The target is a ParB/Sulfiredoxin domain-containing protein from Cyanophyceae, with the sequence: MKKITYQAKLRDLALLVPTEEYSNPELTASLLELGVSDPIIFYTDGGKSRFGMKKLTVKDGNKRLNLAASNPVLGDLTATVILIENLAMEFTPDLETANVKSSVQQSVRQLEQNHYSWKNEKRNISEYCTAKELGIKYGIRLQYLNTVIQGKAKCTRGWSLAQS

The starting design is a 78-residue minibinder: MSKAEIRRDLRVMYRNLRALKSELQDAEISVDINAEAKQEGKEPYNAKDAYTPADVHNLKKDITLLTMNIKILENQLQ

Predicted structure:
């Protein structure tokens, strides 16, 4: 079983736990005075999911993370993080995280499949390609090209859809 | 899982991480611009399709989760 150790801010780690109302003045005072003395420990089942990301669950540190979620000063504290791979546990993959990632990947795949006629009148050039190909060639983010495809924007960086 | 498969997966994950960080930057700017417009009593820019504070929160969550998963796979190459 491998351990991975690194440093992170409590506010970033707190994003991965459910937010619960929790008050602990003694722990808050200890964290403010001494910092985060004990590591925050996450674990995973170690399997590769079809969605490409493993679920990470807090093994130790949930109370400190809930305090940091509601207190910006605690959120700025740096903690040692330990990730434990292959800790045996039974639970389904995180469908919420996997669904968000799958939706983003599906949107990118749709843009990669569809070919559009693009024009840039300022540069006097035209391309017939997918949004991804155009974005790679000319350095344009897919979300901006997607807004042009959806009709939410007329153009991005001079590129617009040509009428066919 | 072979080391070649791990390196391939990492390449995709690095690309996705860059894309998420870039999107977060845009989302934070958009949320800031629209918060200023609302405070001035103006209509938010692209109100239906504009980034929301919830979108910023979810992007940060996705970035954190992806960063941890990258570290797990990087450790498997050692």
């Amino acid at each position: 079983m491998k351990k991975i150790t690194y440093q992170a801010k409590l506010r970033d780690l707190a994003l991965l736990v459910p937010t619960e109302e929790y008050s602990n003045p003694e722990l808050t005072a200890s964290l403010l005075e001494l910092g985060v003395s004990d590591p925050i420990i996450f674990y995973t089942d170690g399997g590769k999911s079809r969605f490409g990301m493993k679920k990470l669950t807090v093994k130790d540190g949930n109370k400190r993370l809930n305090l940091a979620a509601s207190n910006p000063v605690l959120g700025d504290l740096t903690a040692t993080v330990i990730l434990i791979e292959n800790l045996a546990m039974e639970f389904t993959p995180d469908l919420e995280t996997a669904n968000v990632k799958s939706s983003v990947q599906q949107s990118v795949r749709q843009l990669e499949q569809n070919h559009y006629s693009w024009k840039n009148e300022k540069r006097n050039i035209s391309e017939y390609c997918t949004a991804k190909e155009l974005g790679i060639k000319y350095g344009i983010r897919l979300q901006y090209l997607n807004t042009v495809i959806q009709g939410k924007a007329k153009c991005t960086r001079g590129w617009s859809l040509a009428q066919s | 899982m072979s080391k070649a498969e791990i390196r391939r997966d990492l390449r995709v994950m690095y690309r996705n991480l860059r894309a998420l960080k870039s999107e977060l930057q845009d989302a934070e700017i958009s949320v800031d611009i629209n918060a200023e417009a609302k405070q001035e009593g103006k209509e938010p820019y692209n109100a239906k399709d504009a980034y929301t504070p919830a979108d910023v929160h979810n992007l940060k969550k996705d970035i954190t989760l992806l960063t941890m998963n990258i570290k797990i796979l990087e450790n498997q190459l050692q």

The binder meets a largely hydrophobic site with its second helix. Binder M68 sits among target Y6, L16, F42, L56 and L83, while binder L65 and L66 lie against target M53, and binder I72 against target I4. Binder N69 hydrogen bonds to the backbone of target K54, and binder Q76 to target E85.

All structures and effects described here are computed predictions, with no binding measurements behind them. Each step makes substitutions in the best binder so far, called the incumbent.

Step 1 introduces R15S, D26L and K60E, and predicted affinity falls. Binder R15 and D26, in the first helix, have no stable contact beforehand, and binder K60 only grazes target L15. The variant cannot be placed on the target with confidence. Such sparse contacts do not explain the loss, and the starting design remains the incumbent.

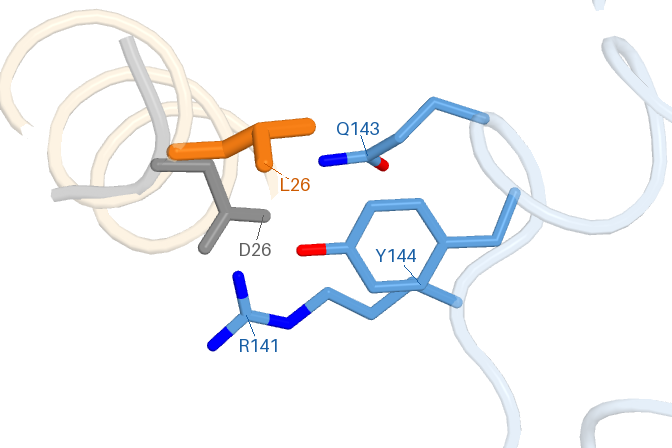
D26L overlaid on the earlier pose near target R141, Q143 and Y144, with the old side chain gray, the new one orange and target residues blue. Dashes in these pictures mark polar contacts in a single prediction; the description keeps to bonds found in a majority of the models.

Step 2 makes the single substitution I72V, which is predicted to weaken binding. Isoleucine rests against target I4; valine keeps that contact and also meets target K54 as the pose shifts. Valine is one carbon smaller, so it may fill this hydrophobic spot less well despite its new neighbor. Isoleucine stays.

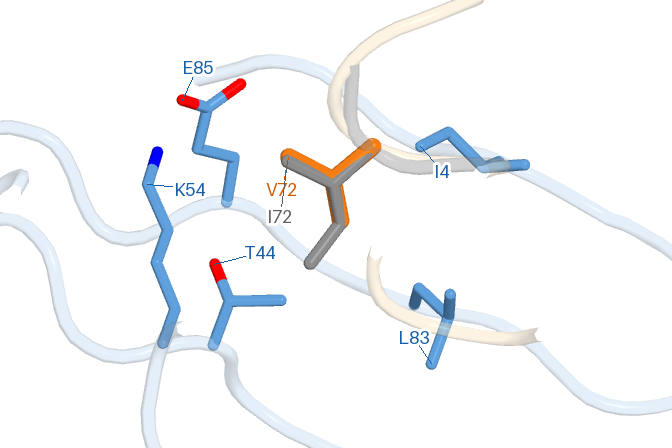
I72V with target I4, K54 and L83, the old binder overlaid on the new pose.

In step 3, E23Y and M68Q together underperform badly in silico, and neither is kept. Binder E23 merely brushes target R141, whereas binder M68 lies in the hydrophobic cluster of target Y6, L16, F42, L56 and L83. No reliable pose emerges for the variant. Glutamine is close to methionine in size, but burying its amide without hydrogen-bond partners is costly. That makes M68Q the likelier cause, although it is not tested alone.

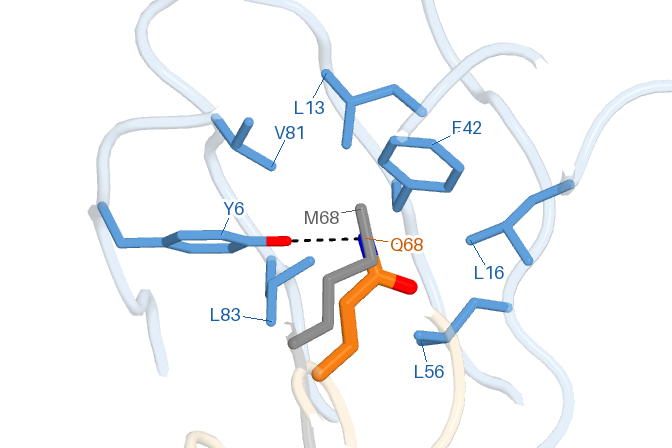
M68Q among target Y6, L16, F42, L56 and L83.

Step 4 tries I72L, and predicted affinity rises. The pose adjusts, and the side chain trades its contact with target I4 for target L56 and L83. Leucine has the same atoms as isoleucine but branches farther from the backbone, which plausibly lets it reach into the hydrophobic cluster better than isoleucine or valine. It also suits a helix well. This variant becomes the incumbent.

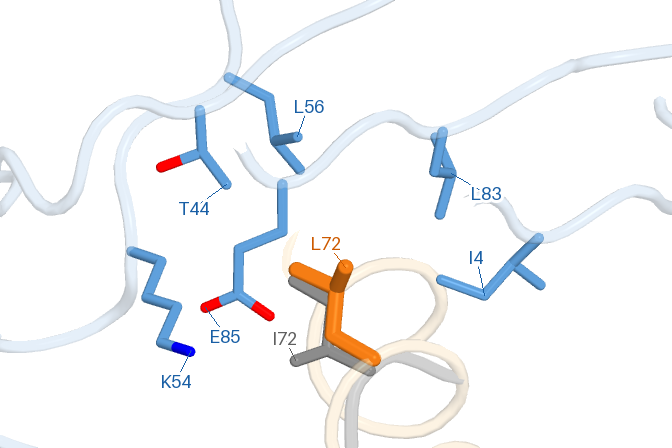
I72L with target I4, L56 and L83, the old binder overlaid on the new pose.

With V31I, Q39E and E43D in step 5, predicted affinity is essentially unchanged. Binder positions 31 and 39 are in the first helix and 43 is in a loop. None holds a contact with the target before or after, though the pose moves. Conservative changes away from the interface appear to matter little, and the incumbent stands.

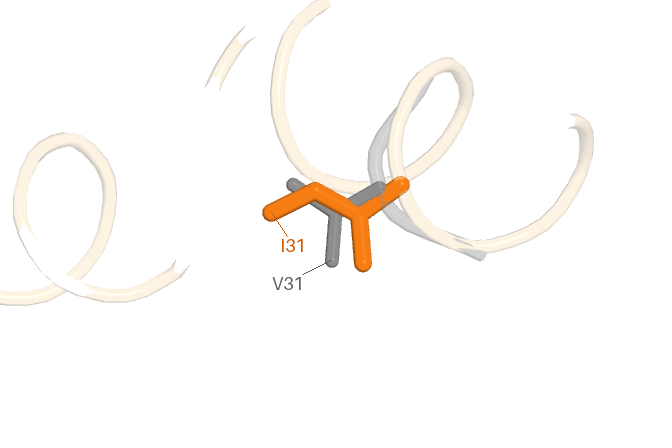
V31I, with the old binder overlaid on the new pose and no target residue near enough to draw.

Step 6 combines M13W, N16R and N69W, which are predicted to impair binding severely. In the incumbent, binder M13 has no regular partner, binder N16 touches target Y138, and binder N69 lies against target M53 and K54 while hydrogen bonding to the K54 backbone. The variant has no dependable pose. A bulky tryptophan probably cannot reproduce the close polar fit of asparagine 69, but the other substitutions may share the blame. All are discarded.

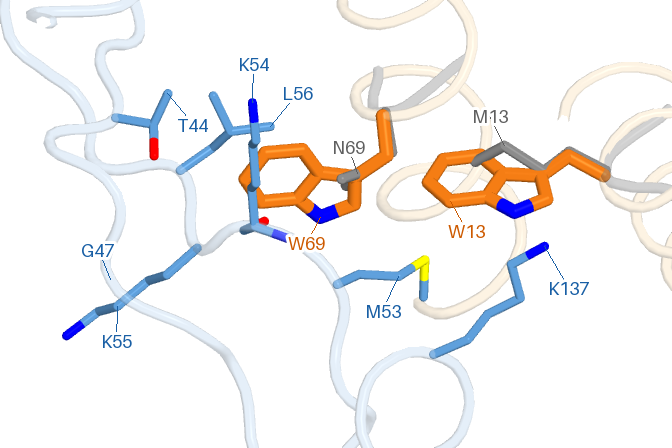
N69W and M13W overlaid on the earlier pose, with target M53, K54, L56 and K137.

Step 7 pairs A54S with N69D, and predicted affinity is lower. Binder position 54 is out of contact in both forms. Aspartate 69 gives up the hydrogen bond to the target K54 backbone, instead bonding to the backbone of target M53 and touching target G52. Asparagine can donate a hydrogen bond and aspartate normally cannot, which may force this rearrangement.

In the shifted pose, binder L65 leaves target M53 and gains target L16, binder L59 meets target R157, and binder D49 approaches the like-charged target E121. The pair is dropped.

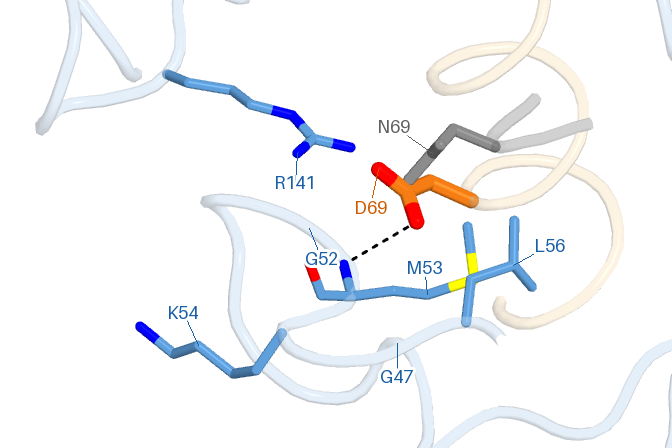
N69D with target G52, M53 and K54.

Step 8 brings in R15A, T64V and L73K, and the variant outperforms the incumbent in silico. Binder positions 15 and 73 make no lasting contact on either side of the change. Threonine 64 hydrogen bonds to the backbone of target D12 and leans on target L16; valine, in a shifted pose, packs against both without the hydrogen bond. Replacing a hydroxyl with a methyl may suit this partly greasy surface, though the credit cannot be divided. All three substitutions are carried forward.

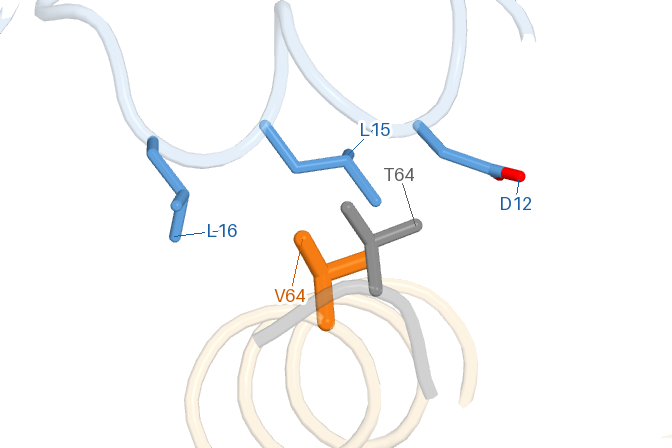
T64V with target D12, L15 and L16.

D55A, in step 9, leaves predicted affinity about level. Binder D55, in the second helix, only skims target Y144, and alanine loses that touch as the pose shifts. The contact seems to contribute little. With no advantage to the change, aspartate is retained.

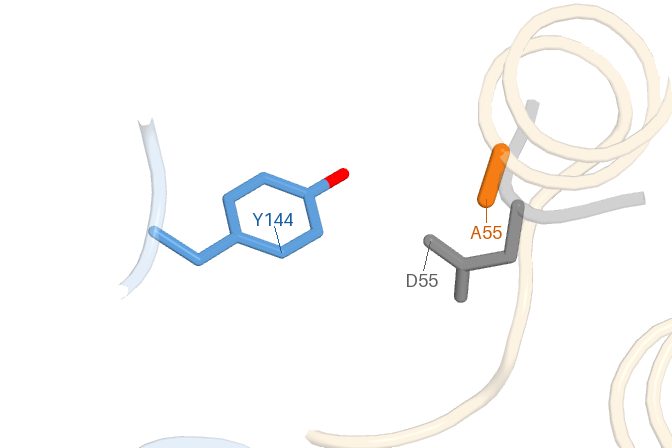
D55A near target Y144.

Step 10 makes L20M, L59D and L66Y, with no appreciable effect on predicted binding. Binder positions 20 and 59 start without stable contacts; methionine 20 now grazes target G139, and aspartate 59 forms a salt bridge with target R157. Tyrosine 66 rests on target M53 as leucine does. An exposed salt bridge often gains little over contact with water, which may apply here, or the effects may cancel. The incumbent is unchanged.

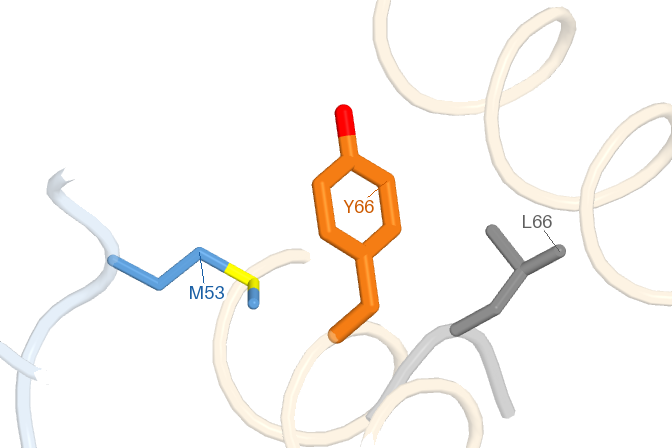
L66Y beside target M53.

In step 11, D49H, V64T and K71A are predicted to weaken binding. Binder position 49, a loop residue previously out of contact, now packs and hydrogen bonds with target E121. Threonine 64 recovers its bond to the target D12 backbone and still touches target L16. Binder K71 lies against target Y6, but alanine loses this and scarcely reaches target I4 and L83.

The pose shifts, bringing binder N16 to target G139, binder Y51 to target K122, and binder D26 into a salt bridge with target R123. These peripheral gains apparently fail to offset poorer packing at 64, 71 or both. The variant is set aside.

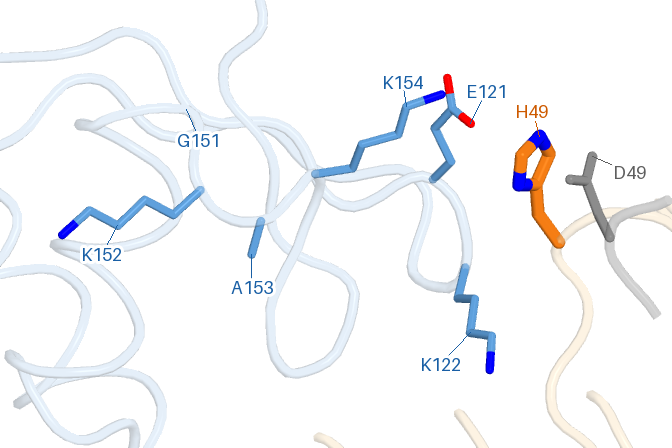
D49H with target E121, K122 and K152.

Step 12 tests E23H alone, and predicted affinity holds roughly steady. Binder E23 has no consistent partner in the incumbent, while histidine meets target A98, V100 and Q105 in a different pose. New contacts in a new pose need not add up to a net gain, and glutamate stays. The tolerance of an aromatic ring here also fits the suspicion that M68Q drives the loss in step 3.

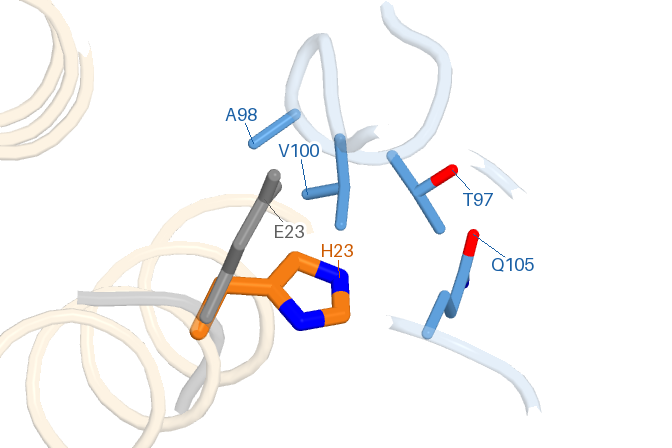
E23H with target A98, V100 and Q105, the old binder overlaid on the new pose.

D26N and D55E follow in step 13, and the variant performs on a par with the incumbent in silico. As the pose shifts, binder position 26 goes from no stable contact to a faint one with target I136. Glutamate 55 brushes target R141 as well as the Y144 that aspartate skims. These glancing contacts seem unimportant, and neither substitution is adopted.

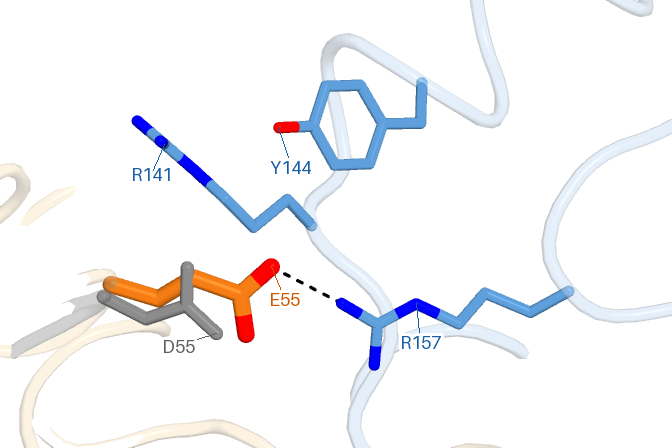
D55E with target R141, Y144 and R157, the old binder overlaid on the new pose.

Step 14 introduces E23S, D62W and V64H, and predicted affinity falls sharply. Binder position 23 remains out of contact. Binder D62 only just reaches target R141, whereas tryptophan lies against target F51. Histidine 64 keeps valine's contacts with target D12 and L16, adds target L13 and hydrogen bonds to target Y6. The pose moves, perhaps because a larger, polar ring crowds the space valine fills, though the bulk or lost charge at 62 could also be responsible. None is kept.

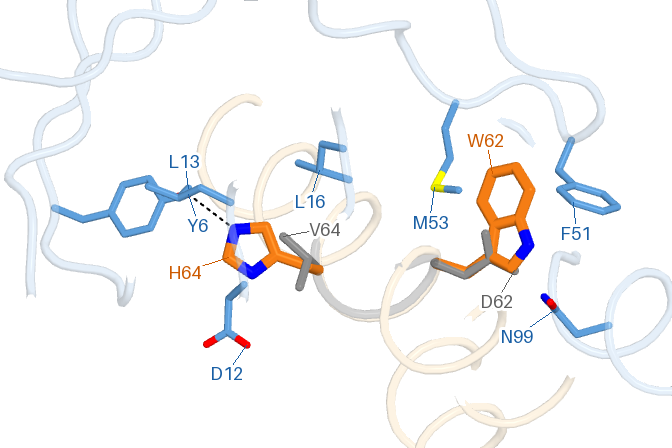
V64H and D62W with target Y6, D12, L16 and F51, the old binder overlaid on the new pose.

With A15D, K61D and K71V in step 15, predicted affinity is much lower. Binder position 15 still has no contact. Aspartate 61 touches target L15, as lysine does, and forms salt bridges with target R50 and R141. Valine 71 leaves target Y6 for L83. In the shifted pose, binder N16 hydrogen bonds to the target K137 backbone, and binder N58 packs and hydrogen bonds with target R141.

The added polar contacts do not explain the decline. As in step 11, shortening binder K71 removes its contact with target Y6, suggesting that lysine's long hydrocarbon stem matters, though neither step isolates it. The incumbent stands.

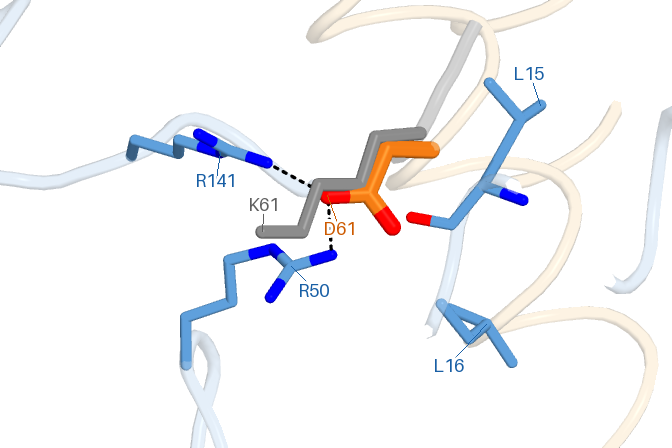
K61D with target L15, R50 and R141.

Step 16 combines D9H and D49G, which are predicted to strengthen binding. Binder D9, in the first helix, has no stable contact, but histidine packs against target P93. The pose shifts so that binder V12 and M13 also meet P93, and binder L20 reaches target F51. Binder position 49 makes no contact in either form, although glycine may loosen its loop. The first helix seems to gain a hydrophobic foothold, but either substitution could be the cause. Both enter the incumbent.

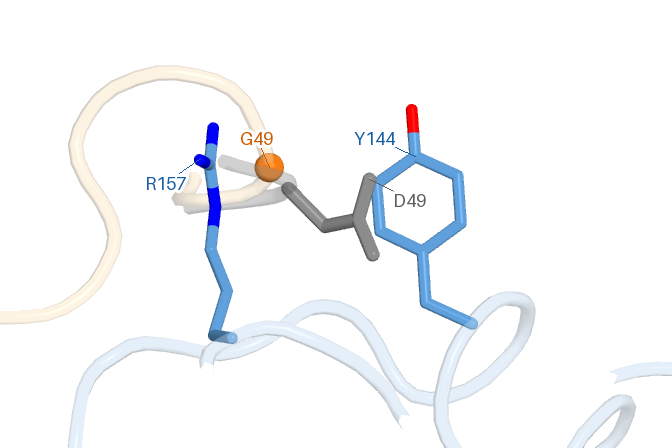
D49G near target Y144 and R157, the old binder overlaid on the new pose.

Step 17 makes K60I and L72F, and the variant underperforms by a wide margin in silico. Binder K60 only grazes target L15, while binder L72 is fitted against target I4, L83 and E85. The variant yields no trustworthy pose. Phenylalanine may be too large and rigid for the space leucine fills. However, the pose is also lost when K60 is replaced in step 1, so that lysine may matter more than its contacts suggest. Both substitutions are rejected.

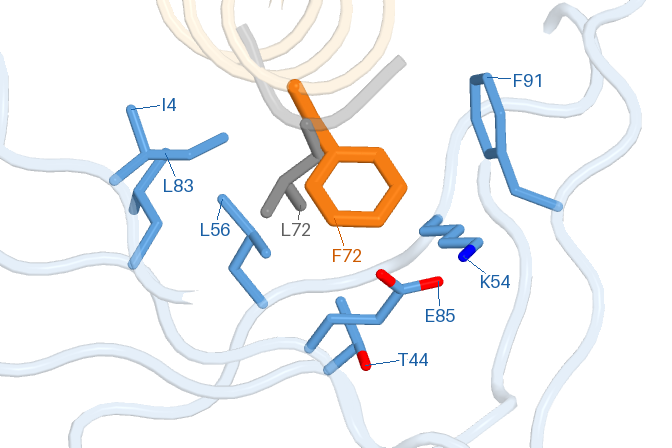
L72F with target I4, L56, L83 and E85.

The best design overall comes from step 16 and carries D9H, R15A, D49G, T64V, I72L and L73K. Its predicted affinity is far higher than that of the start, and its interface is modelled with confidence. Its sequence is: MSKAEIRRHLRVMYANLRALKSELQDAEISVDINAEAKQEGKEPYNAKGAYTPADVHNLKKDIVLLTMNIKLKENQLQ

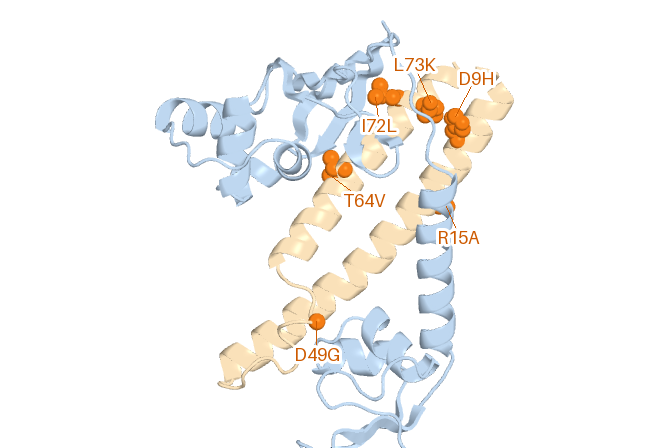
The final complex, with the target pale blue, the binder pale orange and side chains that differ from the start as orange spheres.

For this target, the predictions favor a helix that lays well-fitted hydrophobic side chains into the patch around target L16, F42, L56 and L83. Binder M68 is the center, flanked by a compact valine at 64 and by leucine at 72, which is preferred to isoleucine and valine. Binder L65 and L66 cover target L56 and M53. The predictions also favor asparagine at binder position 69, bonded to the target K54 backbone, and a long lysine at 71 against target I4 and Y6.

At the rim of the final model, binder D62 pairs with target R50, binder K73 pairs with target E90, and binder Q76 hydrogen bonds to target E85 and E90. The first helix adds nonpolar packing, with binder H9, V12 and M13 on target P93 and binder L20 on target F51.

The predictions argue against polar side chains at binder positions 64 and 68, bulky rings at 64, 69 and 72, aspartate at 69, shortening K71 and replacing K60, although these warnings come from combined substitutions. Extra peripheral salt bridges and hydrogen bonds are not predicted to make up for a disturbed core.